# Designing a minibinder against a bacterial SET domain protein

The target is a SET domain-containing protein from bacteria, and the sequence used here may be just one domain of it.

Target sequence: MLVVKTKIKEINGKGIGLIADQEIKKGQPTWVFNSVIDIKVNKKDIPKFAKEFFETYAVDIGKDYVYLNIDNARFKNHSNNPNTKSLGLYKDNIATRDIHVGEEITIDYNEIDVNGVDFNTEN

The binder is a helical miniprotein of 84 residues.

Starting design: SEEDRAIVRKFIEDNPIMVDVFREAYEFAKEIGLLEYFFARLGEFLREQYGFTEEQLEIFAEELGMDAEEFLRAWRKYLAEENQ

In silico complex, binder last:
């Protein structure tokens, strides 16, 4: 769950991105796991009409389940020079530098665990 | 009760970002067909983390413009399944 004020905006050549709507200090939490918002969904419970949406935004985490942010966290884009990092599975994302109002909030997708949230149940 | 409503309103005042996210998530959960999932998790979260009673869950839904009847139905169904 996002824990800072944000908005979404079309980013030139990138699609929709996540934008800071407050000043954020280095080390400040920007995202904290919340079981209401950051949901593990059984694939059998995905409505047919929503299947394309889940293919776009949900993370496949194993045989029977997908992971989905039902807040605007799903719009956070990759950067090779990001301004946030994950502290690990289910751990906070923190700002790695000061982030000003109007800046895009980004993360390095290659430094996130396999799914950004490792529910992997190989079973 | 007015006491229950005051408790719920204080929670909303104290957690403005979380509550705004819950409002947006409610509308989105309706759109993608996961409203029953959302309500069950919301009810459990408020009960476990903040000690909300059933009356306080109802008031919370009303204050956020959620369907309170549907929320309580989904929450009661979740509780019934958990107690089996």
């Amino acid at each position: 769950m996002l824990v800072v004020k944000t908005k979404i905006k079309e980013i030139n050549g990138k699609g929709i991105g996540l934008i800071a709507d407050q000043e954020i200090k280095k080390g400040q939490p920007t995202w904290v796991f919340n079981s209401v918002i950051d949901i593990k969904v059984n694939k059998k419970d995905i409505p047919k009409f929503a299947k394309e949406f889940f293919e776009t935004y949900a993370v496949d985490i194993g045989k029977d389940y997908v992971y989905l942010n039902i807040d605007n966290a799903r719009f956070k884009n990759h950067s090779n020079n990001p301004n946030t990092k994950s502290l690990g599975l289910y751990k906070d994302n923190i700002a790695t530098r000061d982030i000003h109002v109007g800046e895009e909030i980004t993360i390095d997708y290659n430094e996130i665990d396999v799914n950004g949230v490792d529910f992997n149940t190989e079973n | 009760s007015e006491e229950d409503r005051a408790i719920v309103r204080k929670f909303i005042e104290d957690n403005p970002i979380m509550v705004d996210v819950f409002r947006e998530a409610y509308e989105f959960a309706k759109e993608i067909g996961l409203l029953e999932y959302f309500f069950a998790r919301l009810g459990e979260f408020l009960r476990e983390q903040y000690g909300f009673t059933e009356e306080q869950l109802e008031i919370f839904a009303e204050e956020l413009g959620m369907d309170a009847e549907e929320f309580l139905r989904a929450w009661r169904k979740y509780l019934a399944e958990e107690n089996q």

The site runs from the target's N-terminal residues, Met1 to Lys5, across loops bearing Val36, Ile37, Ile70 and Asp71, to a helix carrying Phe53 and Phe54. Polar target residues such as Lys40, Asp45, Asn72 and Arg74 lie among these largely hydrophobic surfaces. The binder meets the site with helix 2 (contacts from Ile17 to Ile32) and helix 3 (contacts from Leu34 to Phe45).

All structures and binding effects described here are computed predictions, not measurements. Each variant is built on and compared with the working design, meaning the best design up to that point. Mutations always refer to the binder.

## 1. Val21Ser

Val21Ser is predicted to diminish binding sharply. Val21, on helix 2, rests against target Met1, Ile37 and Asp71. Serine keeps Met1 and hydrogen bonds to Asp71, but loses Ile37. Nearby, binder Glu24 gains a hydrogen bond to the target's Asn72 backbone while coming close to the like-charged Asp71, and binder Leu34 loses target Val41. The new hydrogen bonds probably cannot make up for the lost hydrophobic packing and the charge repulsion. Val21 stays.

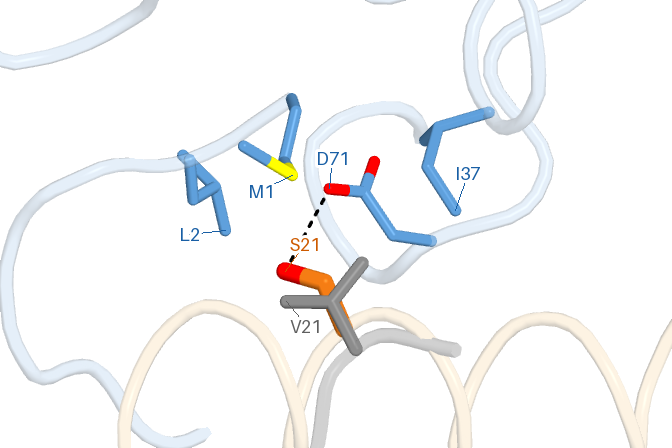
Val21Ser beside target Met1, Leu2, Ile37 and Asp71, with the old side chain in gray, the new one in orange and target residues in blue. These views use one predicted model apiece and draw its polar contacts as dashes; some don't hold up in repeat predictions, and the text doesn't count them.

## 2. Ile17Thr

With Ile17Thr, predicted binding is reduced. Ile17, on helix 2, lies along target Val3, Val4 and Lys5, whereas threonine reaches only Val3. Threonine is branched like isoleucine but shorter and more polar, so it likely covers too little of this N-terminal stretch. The working design keeps Ile17.

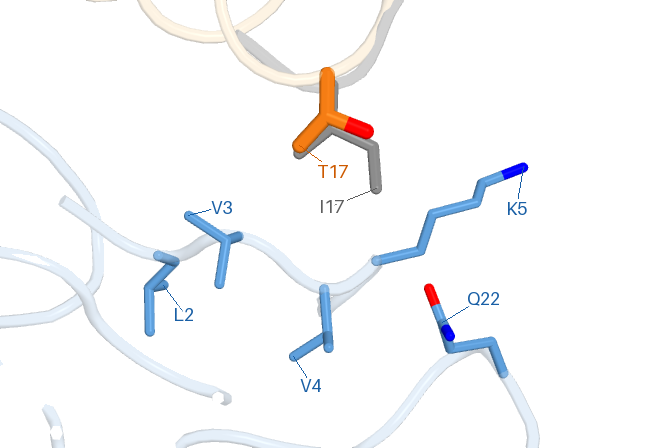
Ile17Thr with target Val3, Val4 and Lys5.

## 3. Phe45Tyr

Phe45Tyr leaves predicted binding essentially unchanged. Phe45, on helix 3, touches target Val36. Tyrosine preserves that contact and also reaches target Asn34, forming a hydrogen bond to it. An exposed hydrogen bond often gains little because it replaces bonds to water, which may be the case here. The mutation is not carried forward.

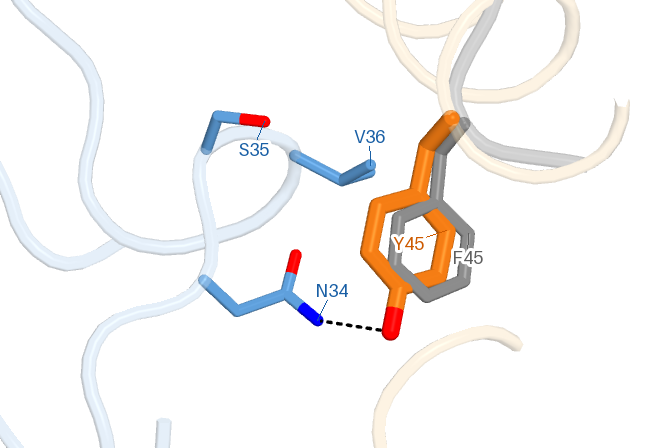
Phe45Tyr with target Asn34, Ser35 and Val36.

## 4. Val21Phe

The Val21Phe variant scores far below the working design. The complex cannot be modelled with confidence, so the ring's contacts are unknown. Valine sits among target Met1, Ile37 and Asp71, and a phenyl ring is plausibly too bulky for that space. Together with the serine result, this suggests a need for a compact hydrophobic side chain, and Val21 is retained.

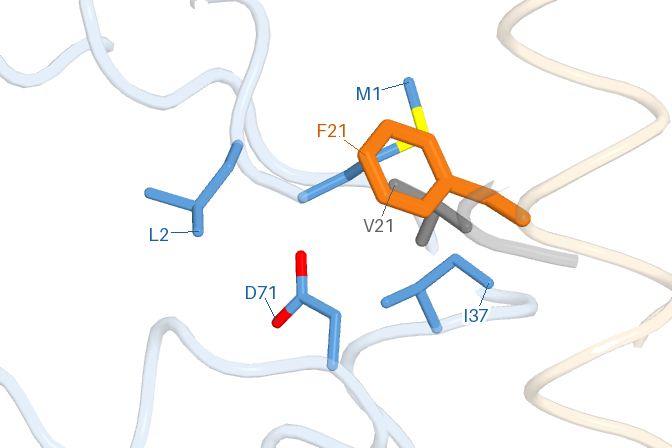
Val21Phe with target Met1, Leu2, Ile37 and Asp71.

## 5. Leu34Gln

Leu34Gln greatly reduces predicted binding. Leu34, on helix 3, nestles against target Val41 and Phe54, while the glutamine variant has no reliable modelled placement. A polar amide would give up water without finding a hydrogen-bond partner on those hydrophobic side chains, a likely reason for the loss. The mutation is dropped.

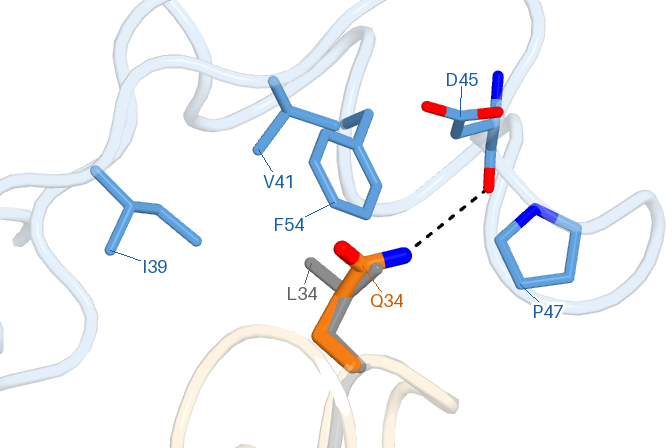
Leu34Gln with target Val41, Pro47 and Phe54.

## 6. Arg41Tyr

For Arg41Tyr, predicted binding is about the same. Arg41, on helix 3, leans on target Val36. Tyrosine instead meets target Ile39 and hydrogen bonds to the Lys40 backbone. Elsewhere, binder Ile17 loses target Val4 and Lys5, and binder Val21 loses target Asp71. The gains and losses may simply cancel, and Arg41 remains.

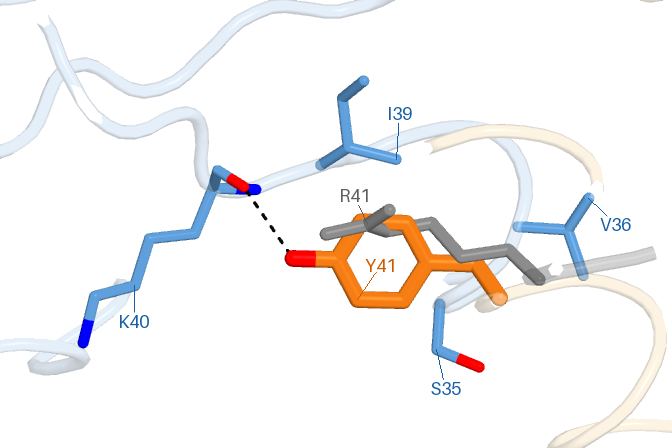
Arg41Tyr with target Val36, Ile39 and Lys40.

## 7. Ile17Met/Val21Phe/Leu42Lys/Phe45Asn

Ile17Met/Val21Phe/Leu42Lys/Phe45Asn is predicted to diminish binding severely, and no dependable model of the complex emerges. In the working design, Ile17 and Val21 cover the target's N-terminal region, while Leu42 and Phe45 both touch target Val36. Lysine and asparagine would make the surface facing Val36 more polar. However, Val21Phe causes a large predicted loss by itself, so the other three mutations cannot be judged. None is kept.

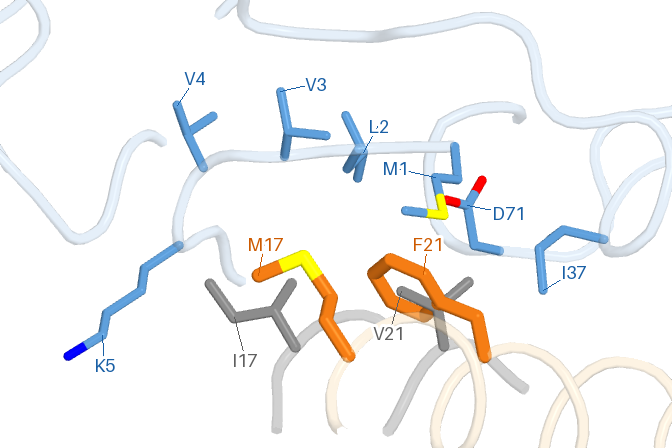
Val21Phe and Ile17Met with target Met1 to Lys5, Ile37 and Asp71.

## 8. Tyr37Arg

Tyr37Arg is predicted to boost binding. Tyr37, on helix 3, touches target Asp45 and hydrogen bonds to it. Arginine gives up that interaction, hydrogen bonds to the target's Lys40 backbone and contacts Asn123. Its long, flexible side chain ends in hydrogen-bond donors, which probably suit an accessible backbone carbonyl. No salt bridge to Asp45 appears, despite the opposite charges. Arg37 enters the working design.

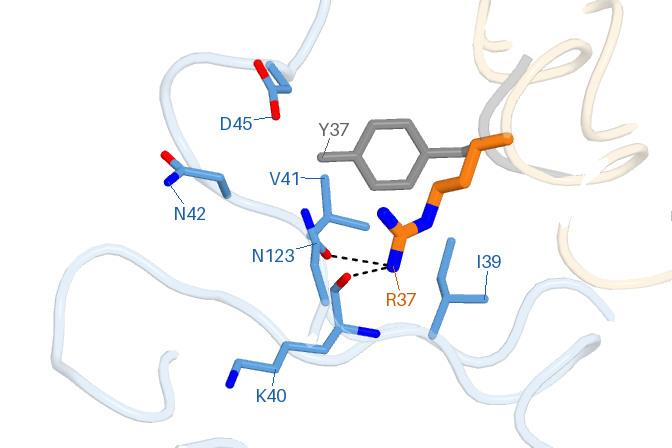
Tyr37Arg with target Lys40, Asp45 and Asn123.

## 9. Phe28Asp/Gly33Leu/Arg37His/Phe38Val

Predicted binding falls steeply with Phe28Asp/Gly33Leu/Arg37His/Phe38Val, and the binder's position becomes uncertain. Before the change, Phe28 on helix 2 contacts target Phe53, Ile70 and Arg74, and Gly33, in the loop between helices 2 and 3, only grazes target Pro47 and Phe49. Arg37 bonds to the target's Lys40 backbone, and Phe38 on helix 3 covers target Val36 and Ile70.

Aspartate would put a charge beside hydrophobic residues, leucine could strain the turn, and histidine and valine both have less reach than the residues they replace. Any of these might contribute, and the whole set is discarded.

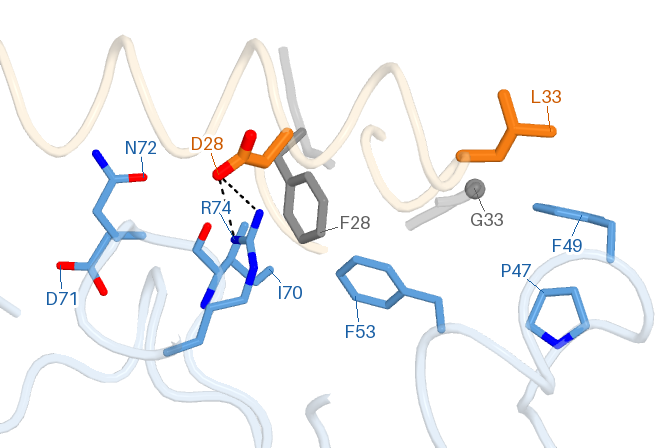
Phe28Asp and Gly33Leu with target Pro47, Phe49, Phe53, Ile70 and Arg74.

## 10. Ile17Asn

Ile17Asn scores well below the working design, a large drop. Where isoleucine spans target Val3, Val4 and Lys5, asparagine merely brushes Val3. Threonine held on to that contact and cost less, so predicted binding seems to track how much nonpolar surface position 17 offers. Ile17 stays.

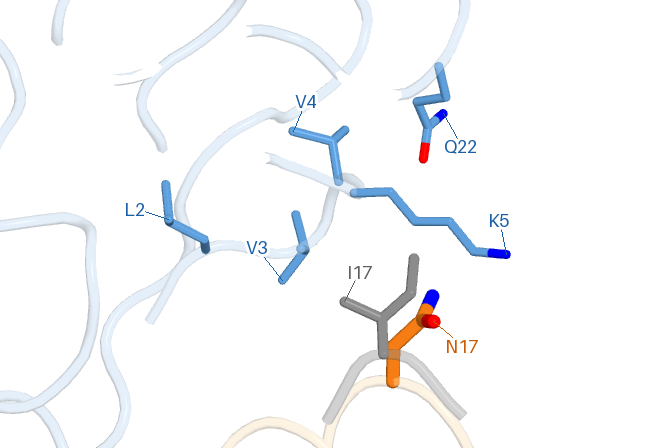
Ile17Asn with target Val3, Val4 and Lys5.

## 11. Phe22Trp

A large reduction in binding is predicted for Phe22Trp. Phe22, on helix 2, sits against target Val36 and Ile37, and with tryptophan the complex is no longer modelled reliably. Both side chains are aromatic, so the likelier problem is that the larger indole does not fit. Phe22 is retained.

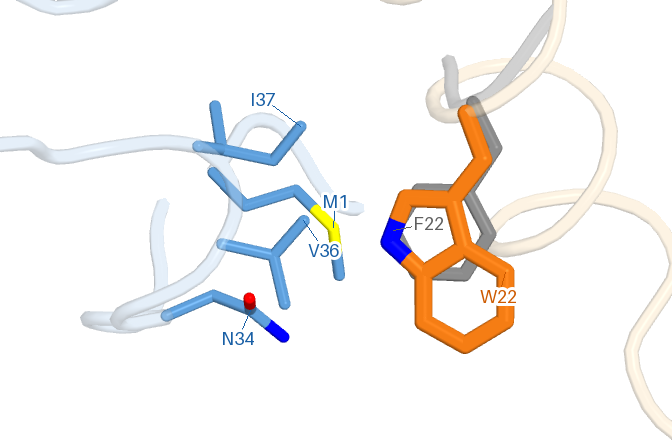
Phe22Trp with target Met1, Asn34, Val36 and Ile37.

## 12. Phe22Tyr/Ala25Gln/Arg37Tyr/Leu42Met

Phe22Tyr/Ala25Gln/Arg37Tyr/Leu42Met scores far below the working design and yields no trustworthy pose. Phe22 and Leu42 both contact target Val36 in the working design, and Ala25, on helix 2, touches target Ile70. Tyrosine and glutamine would add bulk and polarity against these hydrophobic loop residues, while Arg37Tyr undoes an earlier predicted gain. Crowding is a reasonable guess, but the individual effects cannot be separated. All four mutations are dropped.

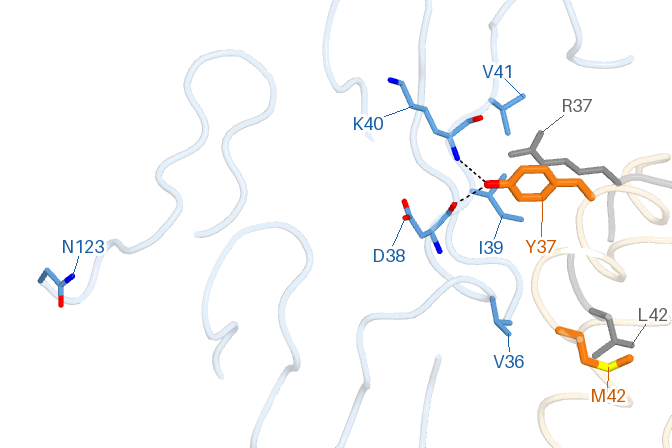
Arg37Tyr and Leu42Met with target Val36, Ile39, Lys40 and Asn123.

## 13. Leu34Ala

Leu34Ala is predicted to diminish binding greatly, with no confident placement of the binder. Alanine is nonpolar, but its methyl group is probably too short to reach target Val41 and Phe54 as leucine does. Read alongside the glutamine result, this suggests that position 34 needs both bulk and hydrophobicity. The working design is left as it is.

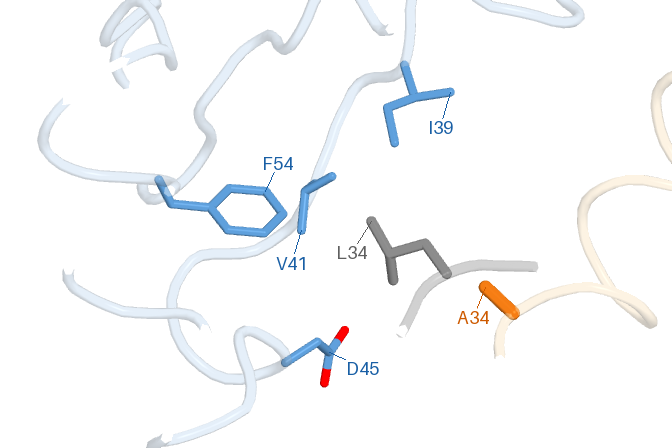
Leu34Ala with target Ile39, Val41 and Phe54.

## 14. Glu24Gln

With Glu24Gln, predicted binding is improved. Glu24, on helix 2, has only a glancing contact with target Asn72. Glutamine settles against target Asp71 and Asn72 and hydrogen bonds to the Asn72 backbone. The neutral amide is nearly the same shape as the carboxylate, but it can presumably approach Asp71 without repulsion.

The surrounding interface shifts too. Binder Val21 gains target Leu2, binder Phe28 gains target Leu68, and binder Glu31 gains target Phe53, while binder Phe22 and Leu42 lose target Val36. Gln24 is carried forward with Arg37.

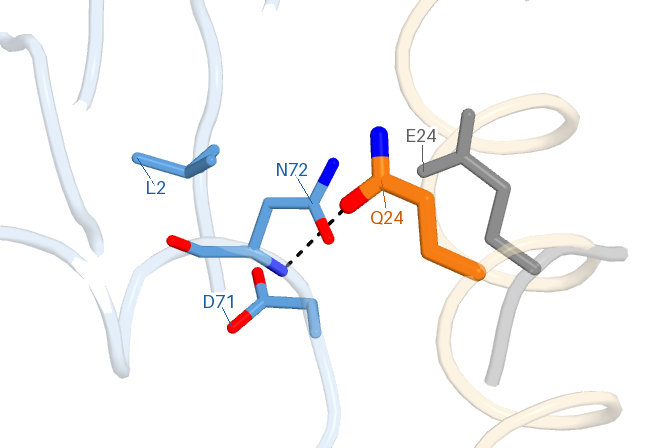
Glu24Gln with target Leu2, Asp71 and Asn72.

## 15. Ala25Gly/Phe28Thr/Leu34Phe/Phe38Tyr

Ala25Gly/Phe28Thr/Leu34Phe/Phe38Tyr scores above the working design. On helix 2, Ala25 touches target Ile70, whereas glycine only skims Ile37 and Ile70. Phe28 by now contacts target Phe53, Tyr57, Leu68, Ile70 and Arg74. Threonine keeps the packing against Phe53 and Ile70, and forms hydrogen bonds to the Ile70 backbone and to Arg74.

On helix 3, Leu34 at this stage touches only target Val41, while phenylalanine reaches Val41, Pro47 and Phe54. Tyr38 covers target Val36 and Ile70 just as Phe38 does. Binder Phe22 and Leu42 also regain target Val36.

Smaller side chains on helix 2 may let it sit snugly against the target's Ile70 loop while the ring at position 34 fills the neighboring hydrophobic patch. No variant isolates any of these mutations, so the credit belongs to the set, and all four join the working design.

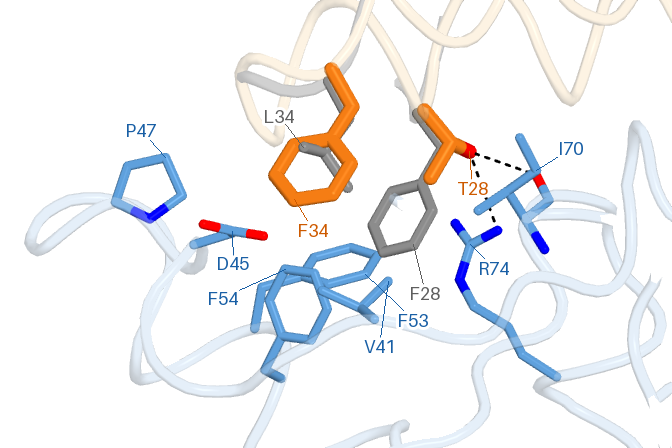
Phe28Thr and Leu34Phe with target Val41, Pro47, Phe53, Phe54, Ile70 and Arg74.

## 16. Gly25Val

Gly25Val reduces predicted binding by a wide margin. Glycine hardly meets the target, while valine presses against target Ile37, Ile70 and Asp71. Those added contacts come with losses elsewhere: binder Phe22 leaves target Val36, binder Gln24 leaves target Asp71, and binder Glu31 leaves target Phe53. The branched side chain probably acts as a wedge that disturbs the seating of helix 2. Gly25 stays.

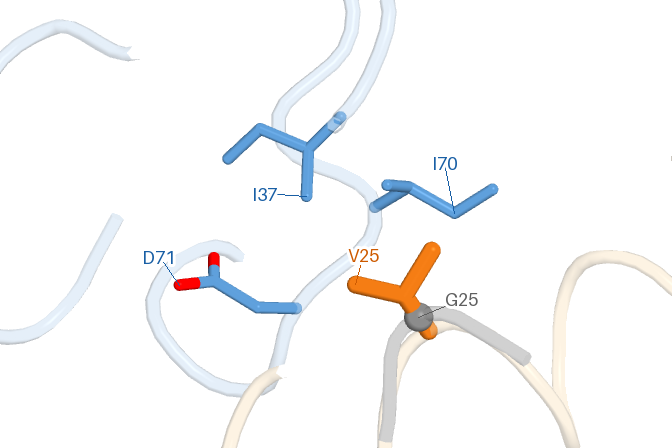
Gly25Val with target Ile37, Ile70 and Asp71.

## The final design

The best design overall is variant 15, which differs from the start by Glu24Gln/Ala25Gly/Phe28Thr/Leu34Phe/Tyr37Arg/Phe38Tyr. Its predicted binding is far better than that of the starting design, and its interface is modelled with confidence.

Final sequence: SEEDRAIVRKFIEDNPIMVDVFRQGYETAKEIGFLERYFARLGEFLREQYGFTEEQLEIFAEELGMDAEEFLRAWRKYLAEENQ

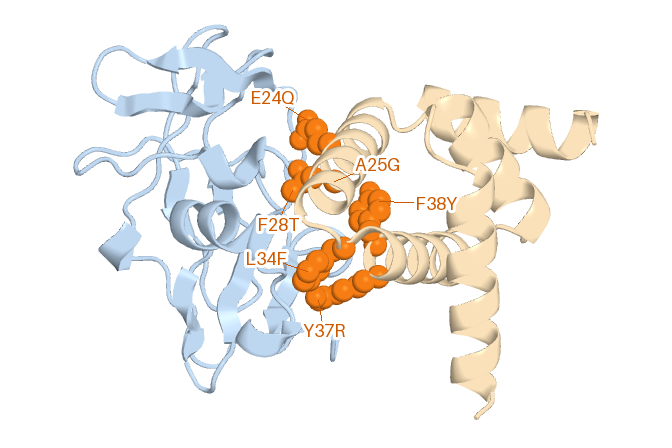
The final complex, with the target in pale blue, the binder in pale orange and side chains that differ from the start as orange spheres.

## What this target wants from a binder

The predictions favor a hydrophobic interface with each side chain sized to its place. On binder helix 2, that means isoleucine at 17 along target Val3 to Lys5, valine at 21 between target Met1 and Ile37, and phenylalanine at 22 against target Val36 and Ile37. Position 25 appears to need very little bulk, with glycine or alanine tolerated. On helix 3, position 34 favors a large hydrophobic residue, leucine or phenylalanine, facing target Val41 and Phe54. Binder Met18, Ile32, Leu42 and an aromatic ring at 38 complete the packing, though none is tested alone.

The favored polar residues all hydrogen bond to the target's backbone: binder Gln24 to Asn72, binder Arg37 to Lys40 and, as part of a combined change, binder Thr28 to Ile70. Binder positions 41 and 45 accept tyrosine with little predicted effect.

The predictions argue against small polar residues at binder positions 17 and 21, a polar or tiny side chain at 34, extra bulk at 21, 22 or 25, and a negative charge at 24 beside target Asp71.